A nanobody against methylated-DNA--protein-cysteine methyltransferase

A proline set in a helix, with hydrophobic side chains around it, marked this site on the DNA repair protein methylated-DNA--protein-cysteine methyltransferase. Every structure and outcome here was computed: a prediction of the interface decided each verdict, and nothing was assayed.

Target sequence: MFLTRLDSPIGRLELVGDEVAVTALTIERDGVLPHDGEPERSNDVLDAACEQLVEYFAGTRTEFDVPVRLVGTPFQRAVWGELERLGWGEATSYGALAAAVGRPGSARAIGGAVGANPVPIIVGCHRVLASDGRITGYSGGEGIPTKLWLLGHERIGFAA

Starting nanobody: QVQLVESGGGLVQAGGSLRLSCAASGSVFSIILAGWYRQAPGKQRELVAVILDTGITYYADSVEGRSTISSDNAKNTVYLQLSSLKPEDTAVYYCNAFIPTGPDSFRGYNYWGQGTQVTVSS

Predicted starting complex, target first:
Amino acid sequence: MFLTRLDSPIGRLELVGDEVAVTALTIERDGVLPHDGEPERSNDVLDAACEQLVEYFAGTRTEFDVPVRLVGTPFQRAVWGELERLGWGEATSYGALAAAVGRPGSARAIGGAVGANPVPIIVGCHRVLASDGRITGYSGGEGIPTKLWLLGHERIGFAA
Amino acid sequence: QVQLVESGGGLVQAGGSLRLSCAASGSVFSIILAGWYRQAPGKQRELVAVILDTGITYYADSVEGRSTISSDNAKNTVYLQLSSLKPEDTAVYYCNAFIPTGPDSFRGYNYWGQGTQVTVSS
Repeated sequence: MFLTRLDSPIGRLELVGDEVAVTALTIERDGVLPHDGEPERSNDVLDAACEQLVEYFAGTRTEFDVPVRLVGTPFQRAVWGELERLGWGEATSYGALAAAVGRPGSARAIGGAVGANPVPIIVGCHRVLASDGRITGYSGGEGIPTKLWLLGHERIGFAA
Repeated sequence: QVQLVESGGGLVQAGGSLRLSCAASGSVFSIILAGWYRQAPGKQRELVAVILDTGITYYADSVEGRSTISSDNAKNTVYLQLSSLKPEDTAVYYCNAFIPTGPDSFRGYNYWGQGTQVTVSS
């Protein structure tokens, strides 16, 4: 297991990877990360991911080019695959995702899969809004405030 | 070292208004994100409103249309104006802010105030 940490405008980030891919990204909550106290052990993949995240937060990068390994159920992986198609400044809805994975009307199940995304920011789960454009939640970092920051950073509008 | 201090709470009749203030003191050159939370006895702390340094705001459904969050960067102070107050708005109100350690640093910390009591009587 490779592990590194990165400062960001939304708190510390923790990246976990294997030899070839990023497998997890966690945004600190209440000043805590899952592996706090463990020594960093980076590799070329995590170093590249950190460099790209620095550029992303500085506003000079809009697309990530690092391999990710998303471990989950077939349903989760289908949802995360649709998220990977979203680019900077693009948004979708839980309903549109449900339709895209062949399960129209399953917005609540979609919400669960979106929230279980192992690699937020790089895989843009923050780009998912309710069908009326409202923000209904976020599982990363400090929750809705973290999502608001990411949406604002990417200039994605949302309904009041 | 940064400290957040809330003020402006108190007892108010239903239908009334209050303005809560959150003053940040210490080495503060920017506040990237600030928010107000509240916690009623026996309940979980809940988000009330958020303001980003870009001016973007967010309001919880329970206070939408009855609240305004704003900031005065010259005074390092964040405000929450509450109007049309209801007894269910009774809670301790907490300020939270994410403040970087320096002008070009991505490193920063979330700070919390001690809270200010708001009591809305019928």

Numbering runs sequentially along each chain, without an antibody scheme. Initially, the nanobody's L33, L47, V50, L52 and Y58 covered that proline, target P145, and nearby I135, I144 and L148. Nanobody I56 touched target F158, and D61 paired with target R134. From CDR3, F98, F106 and R107 reached the target's D7–G11 stretch. Each trial was compared with the parent sequence, the best design up to that point.

Trial 1. I32→Y in CDR1 was predicted to destabilize the complex severely. The isoleucine had only grazed target P9 and W149, and the variant could not be placed reliably. A phenol ring may be too large for that gap.

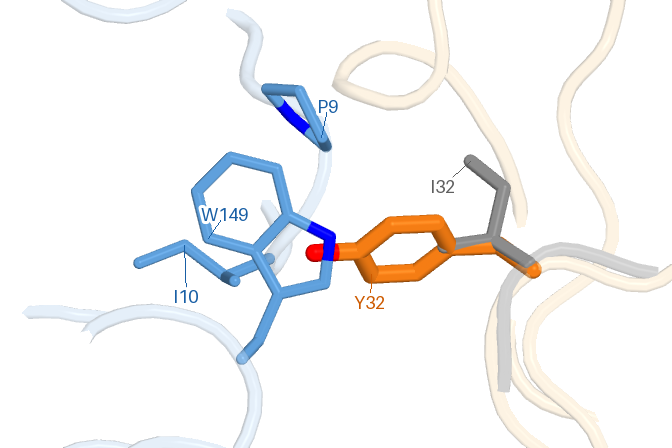
I32→Y overlaid on the parent pose near target P9, I10 and W149, with the old side chain gray, the new one orange and target residues blue. These views use one predicted model apiece and draw its polar contacts as dashes; the discussion ignores those that don't recur across predictions.

Trial 2. Y58→R, F98→L and R107→Y together had a strongly negative predicted effect. Y58 had covered target I135, I144 and L148, F98 had met P9 and G11, and R107 had formed a salt bridge with D7. Putting charge on a hydrophobic patch or breaking the ion pair could each be costly, but no dependable pose emerged and the causes could not be separated.

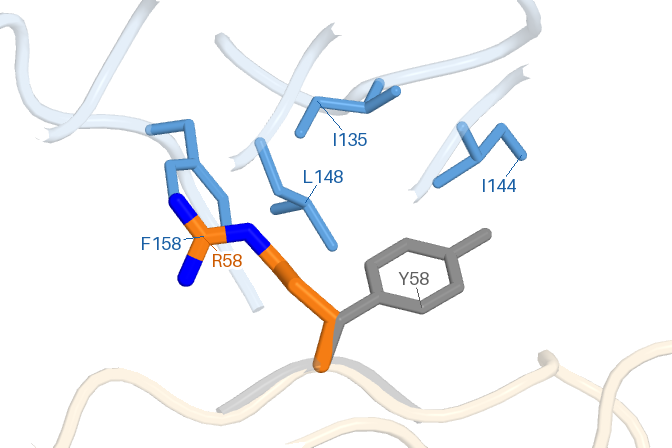
Y58→R overlaid on the parent pose, with target I135, I144, L148 and F158.

Trial 3. G108→A in CDR3 outperformed the parent in silico and was carried forward. Glycine had made no lasting contact, whereas alanine rested against target P9. Nanobody F98 traded target P9 and G11 for E142, and N110 gained a hydrogen bond to that glutamate. The methyl group probably filled a small space and restrained the loop.

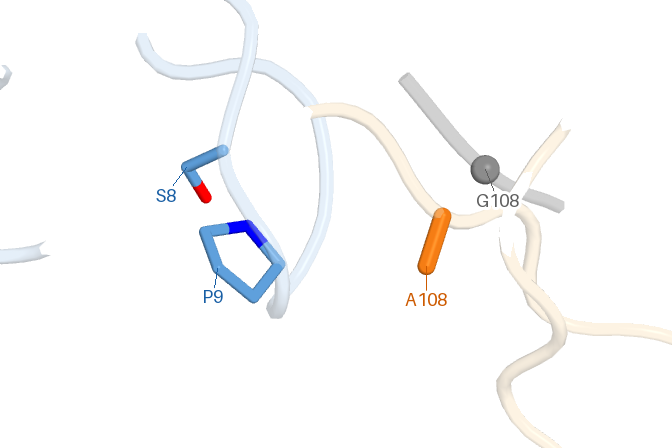
G108→A beside target S8 and P9.

Trial 4. L33→Y in CDR1 underperformed badly in silico. Leucine had sat against target P145 and W149, while tyrosine found no steady partner. The nanobody shifted, losing its I32–P9 and F98–E142 contacts and the R107–D7 salt bridge. The ring apparently could not fit where leucine had.

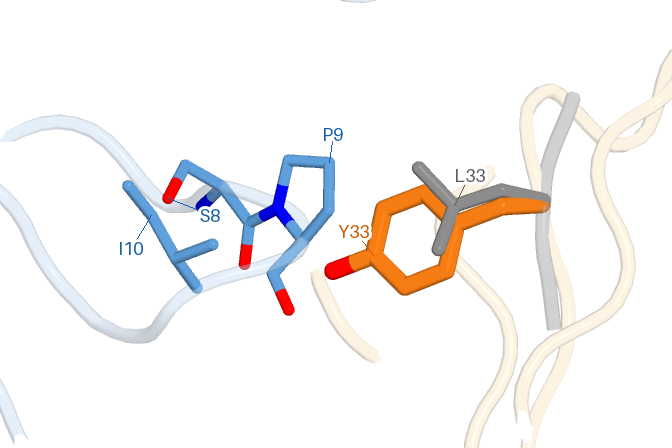
L33→Y near target S8, P9 and I10, with the parent overlaid on the new pose.

Trial 5. I56→T, Y58→A and R107→L left the prediction essentially unchanged, and the parent was kept. Position 56 lost target F158, which A58 now touched in place of I144 and L148. L107 lay against target D7 and G11, giving up the salt bridge but also an unfavorable proximity to R12. In a shifted pose, nanobody L33 and L47 reached L148 and Y37 reached P145, perhaps offsetting the losses.

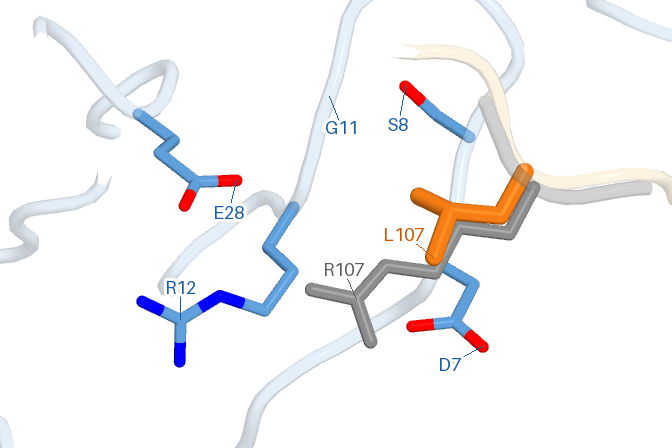
R107→L with target D7, S8, G11, R12 and E28.

Trial 6. For V50→S in CDR2, the predicted effect was negative. Valine had touched both target P145 and L148, but serine kept only P145. Although nanobody L52 picked up W149, a small polar side chain seemed a poor match for this greasy surface.

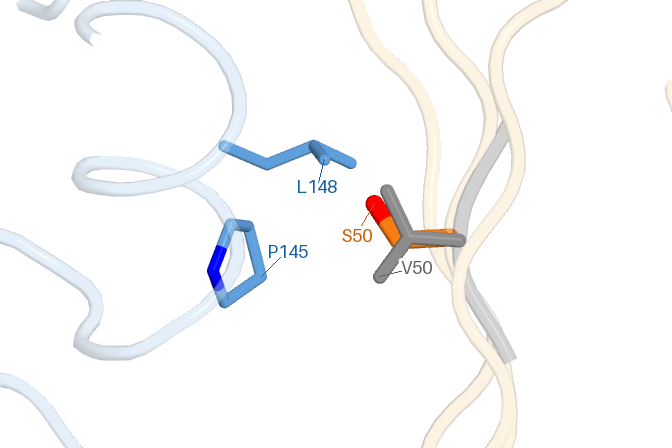
V50→S against target P145 and L148.

Trial 7. V50→F was predicted to destabilize the complex greatly. No credible arrangement replaced valine's fit against target P145 and L148. Taken with the serine result, this suggested that the position needed a nonpolar side chain of modest size.

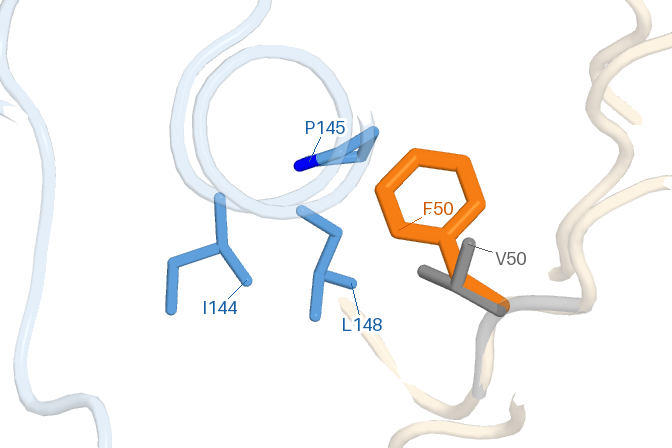
V50→F overlaid on the parent pose, with target I144, P145 and L148.

Trial 8. Combining F29→Y, T57→A and A108→L gave a sharply negative predicted effect. F29 had no regular partner, T57 only brushed target F158, and A108 sat against P9. Crowding by leucine at that proline was a plausible cause, though the variant's pose was uncertain and no mutation was isolated.

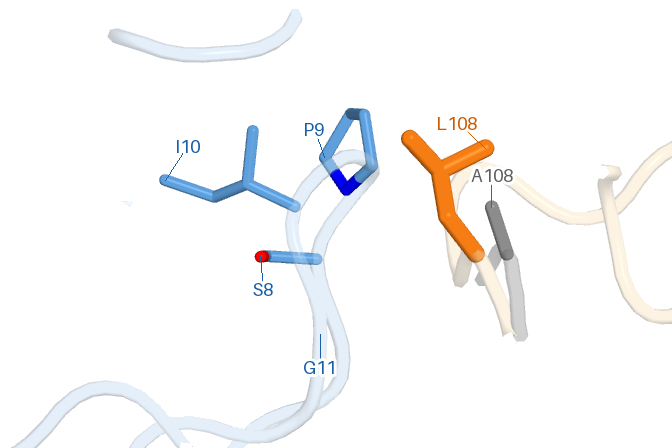
A108→L overlaid on the parent pose, with target S8, P9, I10 and G11.

Trial 9. L52→W in CDR2 underperformed by a wide margin in silico. Leucine had leaned on target L148, and with tryptophan the complex had no trustworthy pose. The indole was probably too bulky to lie against the helix.

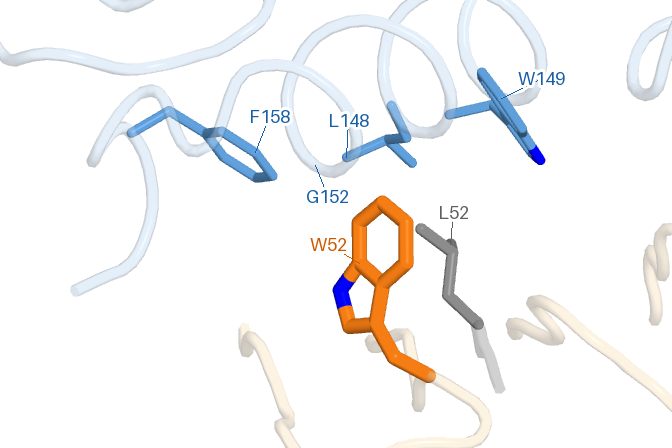
L52→W near target L148, W149, G152 and F158.

Trial 10. The predicted effect of F98→I in CDR3 was strongly negative. The ring had spanned target I10 and E142, whereas isoleucine merely skimmed P9, and nanobody I32 lost its own contact with that proline. Reach and a flat face seemed to matter more than hydrophobicity alone.

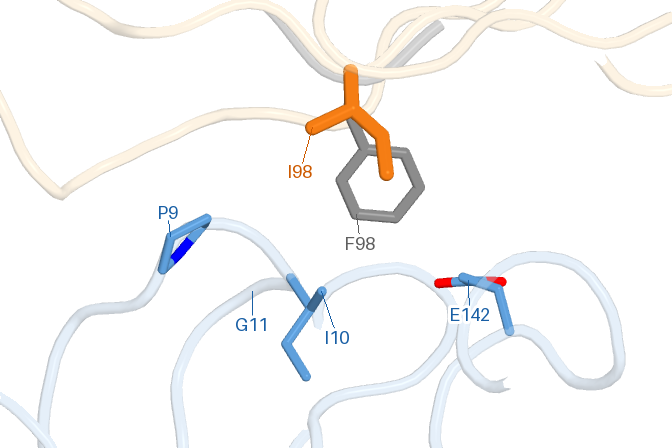
F98→I with target P9, I10, G11 and E142.

Trial 11. F106→Y in CDR3 was neutral in silico and was not kept. Phenylalanine had touched target F57, while tyrosine made only glancing contact with D7, S8 and P9. The F57 contact therefore appeared to contribute little.

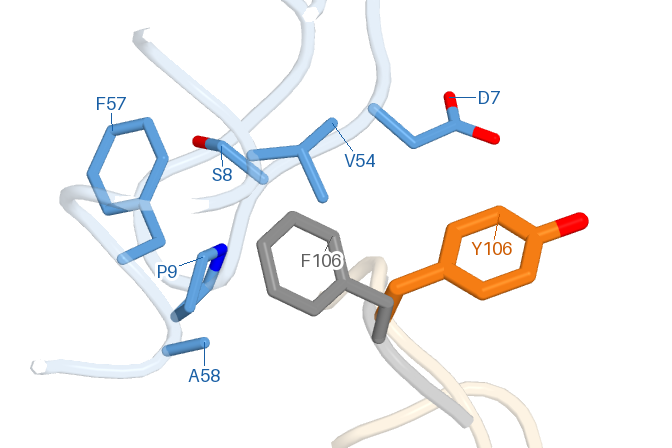
F106→Y near target D7, S8, P9 and F57.

Trial 12. I32→L was predicted to destabilize the complex. Both isomers touched target P9, so the contacts did not explain the loss. Branching close to the backbone may suit this position better.

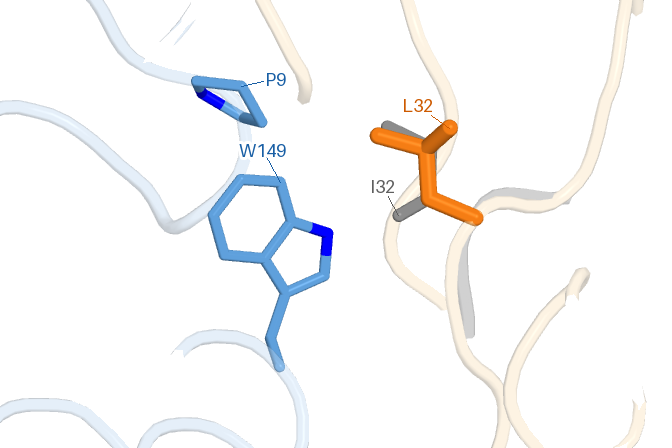
I32→L beside target P9 and W149.

Trial 13. F106→N had a positive predicted effect and joined G108→A in the parent sequence. The contact with target F57 gave way to a main-chain hydrogen bond with S8. Since that bond involved only backbone atoms, asparagine presumably helped by letting the loop settle closer than either aromatic residue had.

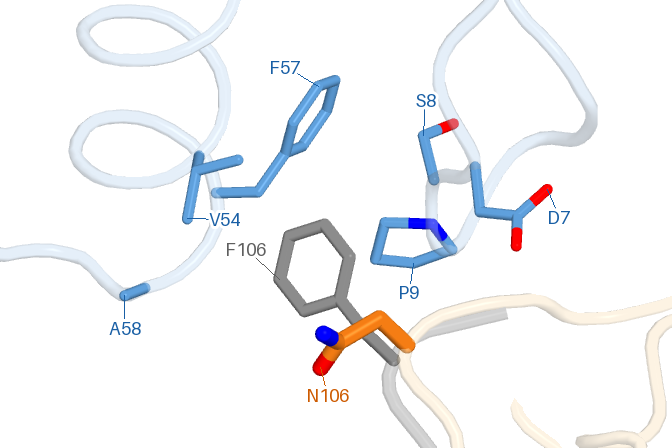
F106→N near target D7, S8, P9 and F57.

Trial 14. I32→V made no appreciable difference in silico, so the parent stayed. Isoleucine's contact with target P9 faded to a light touch on P9 and W149. Valine keeps the β-branch that leucine and tyrosine lack, which may be why it was tolerated.

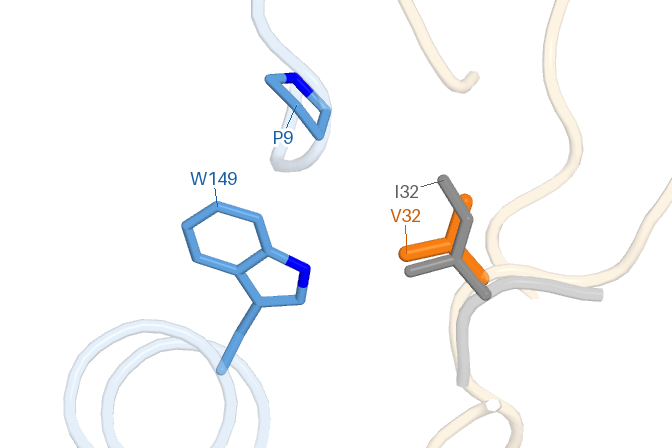
I32→V beside target P9 and W149.

Trial 15. Y58→F, F98→V and A108→Y were jointly predicted to destabilize the complex markedly. In the parent, Y58 covered target I135, I144 and L148, F98 met I10 and E142, and A108 touched P9 while bonding to the S8 backbone. The variant had no convincing pose. Removing the ring at 98 echoed trial 10, and bulk at 108 echoed trial 8, but neither was isolated here.

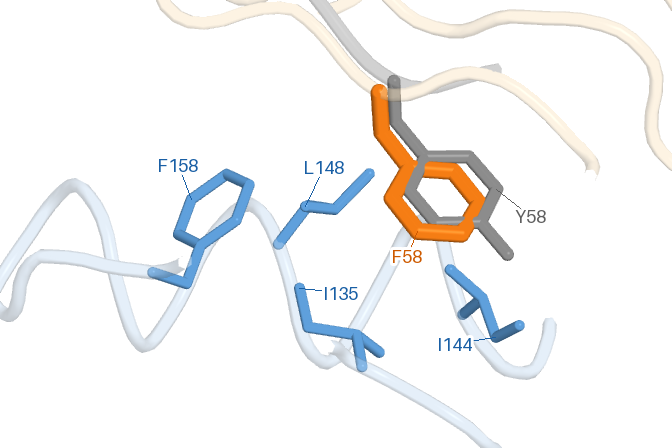
Y58→F with target I135, I144, L148 and F158.

Trial 16. V50→Q, L52→F and Y58→F, all in CDR2, heavily underperformed in silico. All three original side chains had converged on target L148, and the variant could not be positioned with any certainty. Polarity at 50 and bulk at 52 resembled earlier losses, while the role of the Y58 hydroxyl remained unresolved.

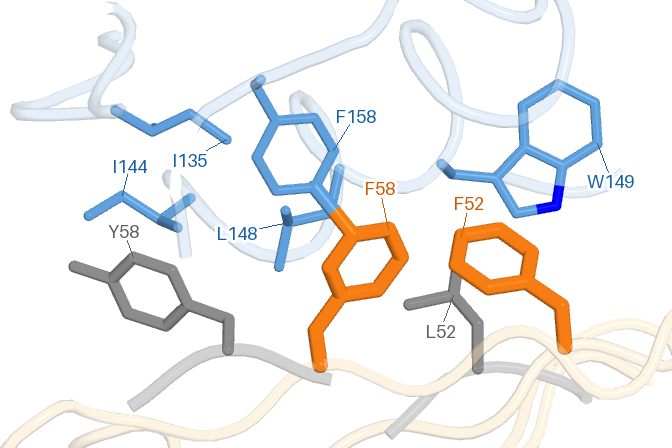
Y58→F and L52→F with target I135, I144, L148, W149 and F158.

Trial 17. With G102→S in CDR3, the predicted effect was negligible, and glycine was retained. Neither residue engaged the target consistently, as expected for a part of the loop away from the interface.

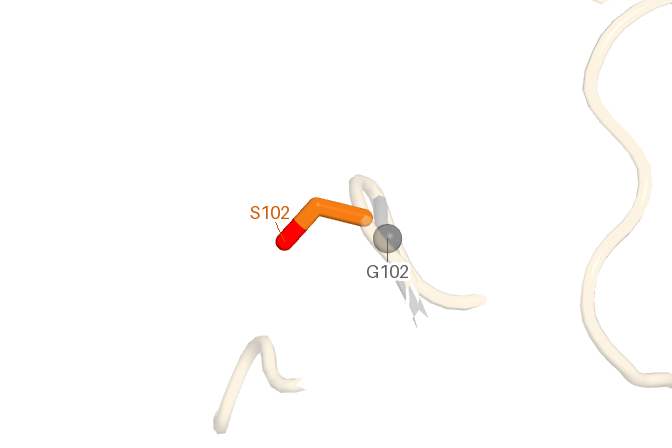
G102→S, with no target residue close enough to be drawn.

Trial 18. I32→V, F98→Y and P100→R together were predicted to stabilize the complex, and all were kept. Y98 preserved the ring's contacts with target I10 and E142 and added a hydrogen bond to E142. V32 lightly touched P9 and W149, and position 100 made no steady contact before or after. Nanobody N106 lost its backbone bond to S8 but gained contact with P9. The tyrosine hydroxyl was an appealing explanation, especially as I32→V alone had been neutral, but F98→Y was never separated from P100→R.

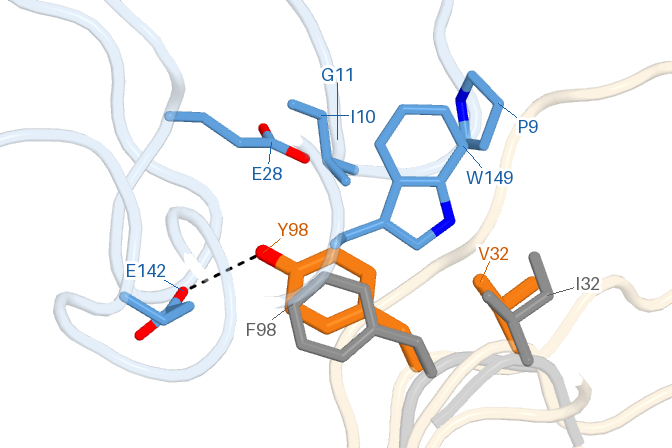
F98→Y and I32→V with target P9, I10, G11, E28, E142 and W149.

The best design overall carried I32→V, F98→Y, P100→R, F106→N and G108→A. It far outperformed the starting nanobody in silico, with a confidently predicted interface.

Final nanobody: QVQLVESGGGLVQAGGSLRLSCAASGSVFSIVLAGWYRQAPGKQRELVAVILDTGITYYADSVEGRSTISSDNAKNTVYLQLSSLKPEDTAVYYCNAYIRTGPDSNRAYNYWGQGTQVTVSS

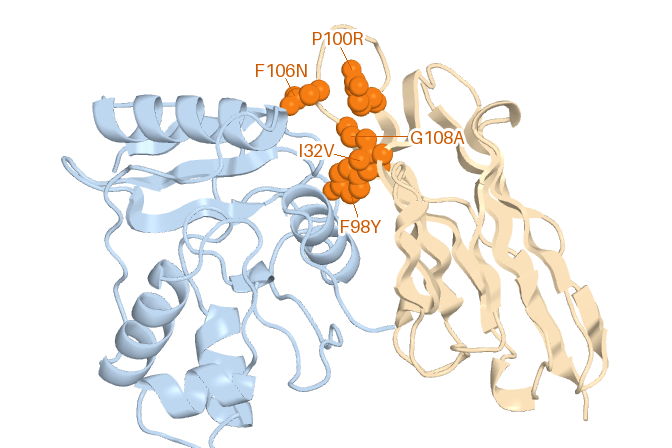
The final complex, with the target pale blue, the nanobody pale orange and side chains that differ from the start as orange spheres.

Against the target's I144–W149 helical face, the predictions favored moderately sized aliphatic side chains: nanobody L33, V50 and L52, with L47 alongside them. Y58 and I56 extended this patch to target I135 and F158, while D61 and R107 paired with target R134 and D7. Positions 56, 58 and 107 could nevertheless change together without net predicted loss.

Along the target's S8–I10 loop, the predictions favored a close approach by alanine at nanobody position 108, asparagine over an aromatic at 106, and isoleucine or valine at 32. Position 98 did best with a ring spanning target I10 and E142, and in the best design Y98 and N110 both hydrogen-bonded to that glutamate. The changes to avoid were aromatic bulk at 32, 33, 50 or 52, serine at 50, leucine at 32, loss of the ring at 98 and, on less direct evidence, large side chains at 108.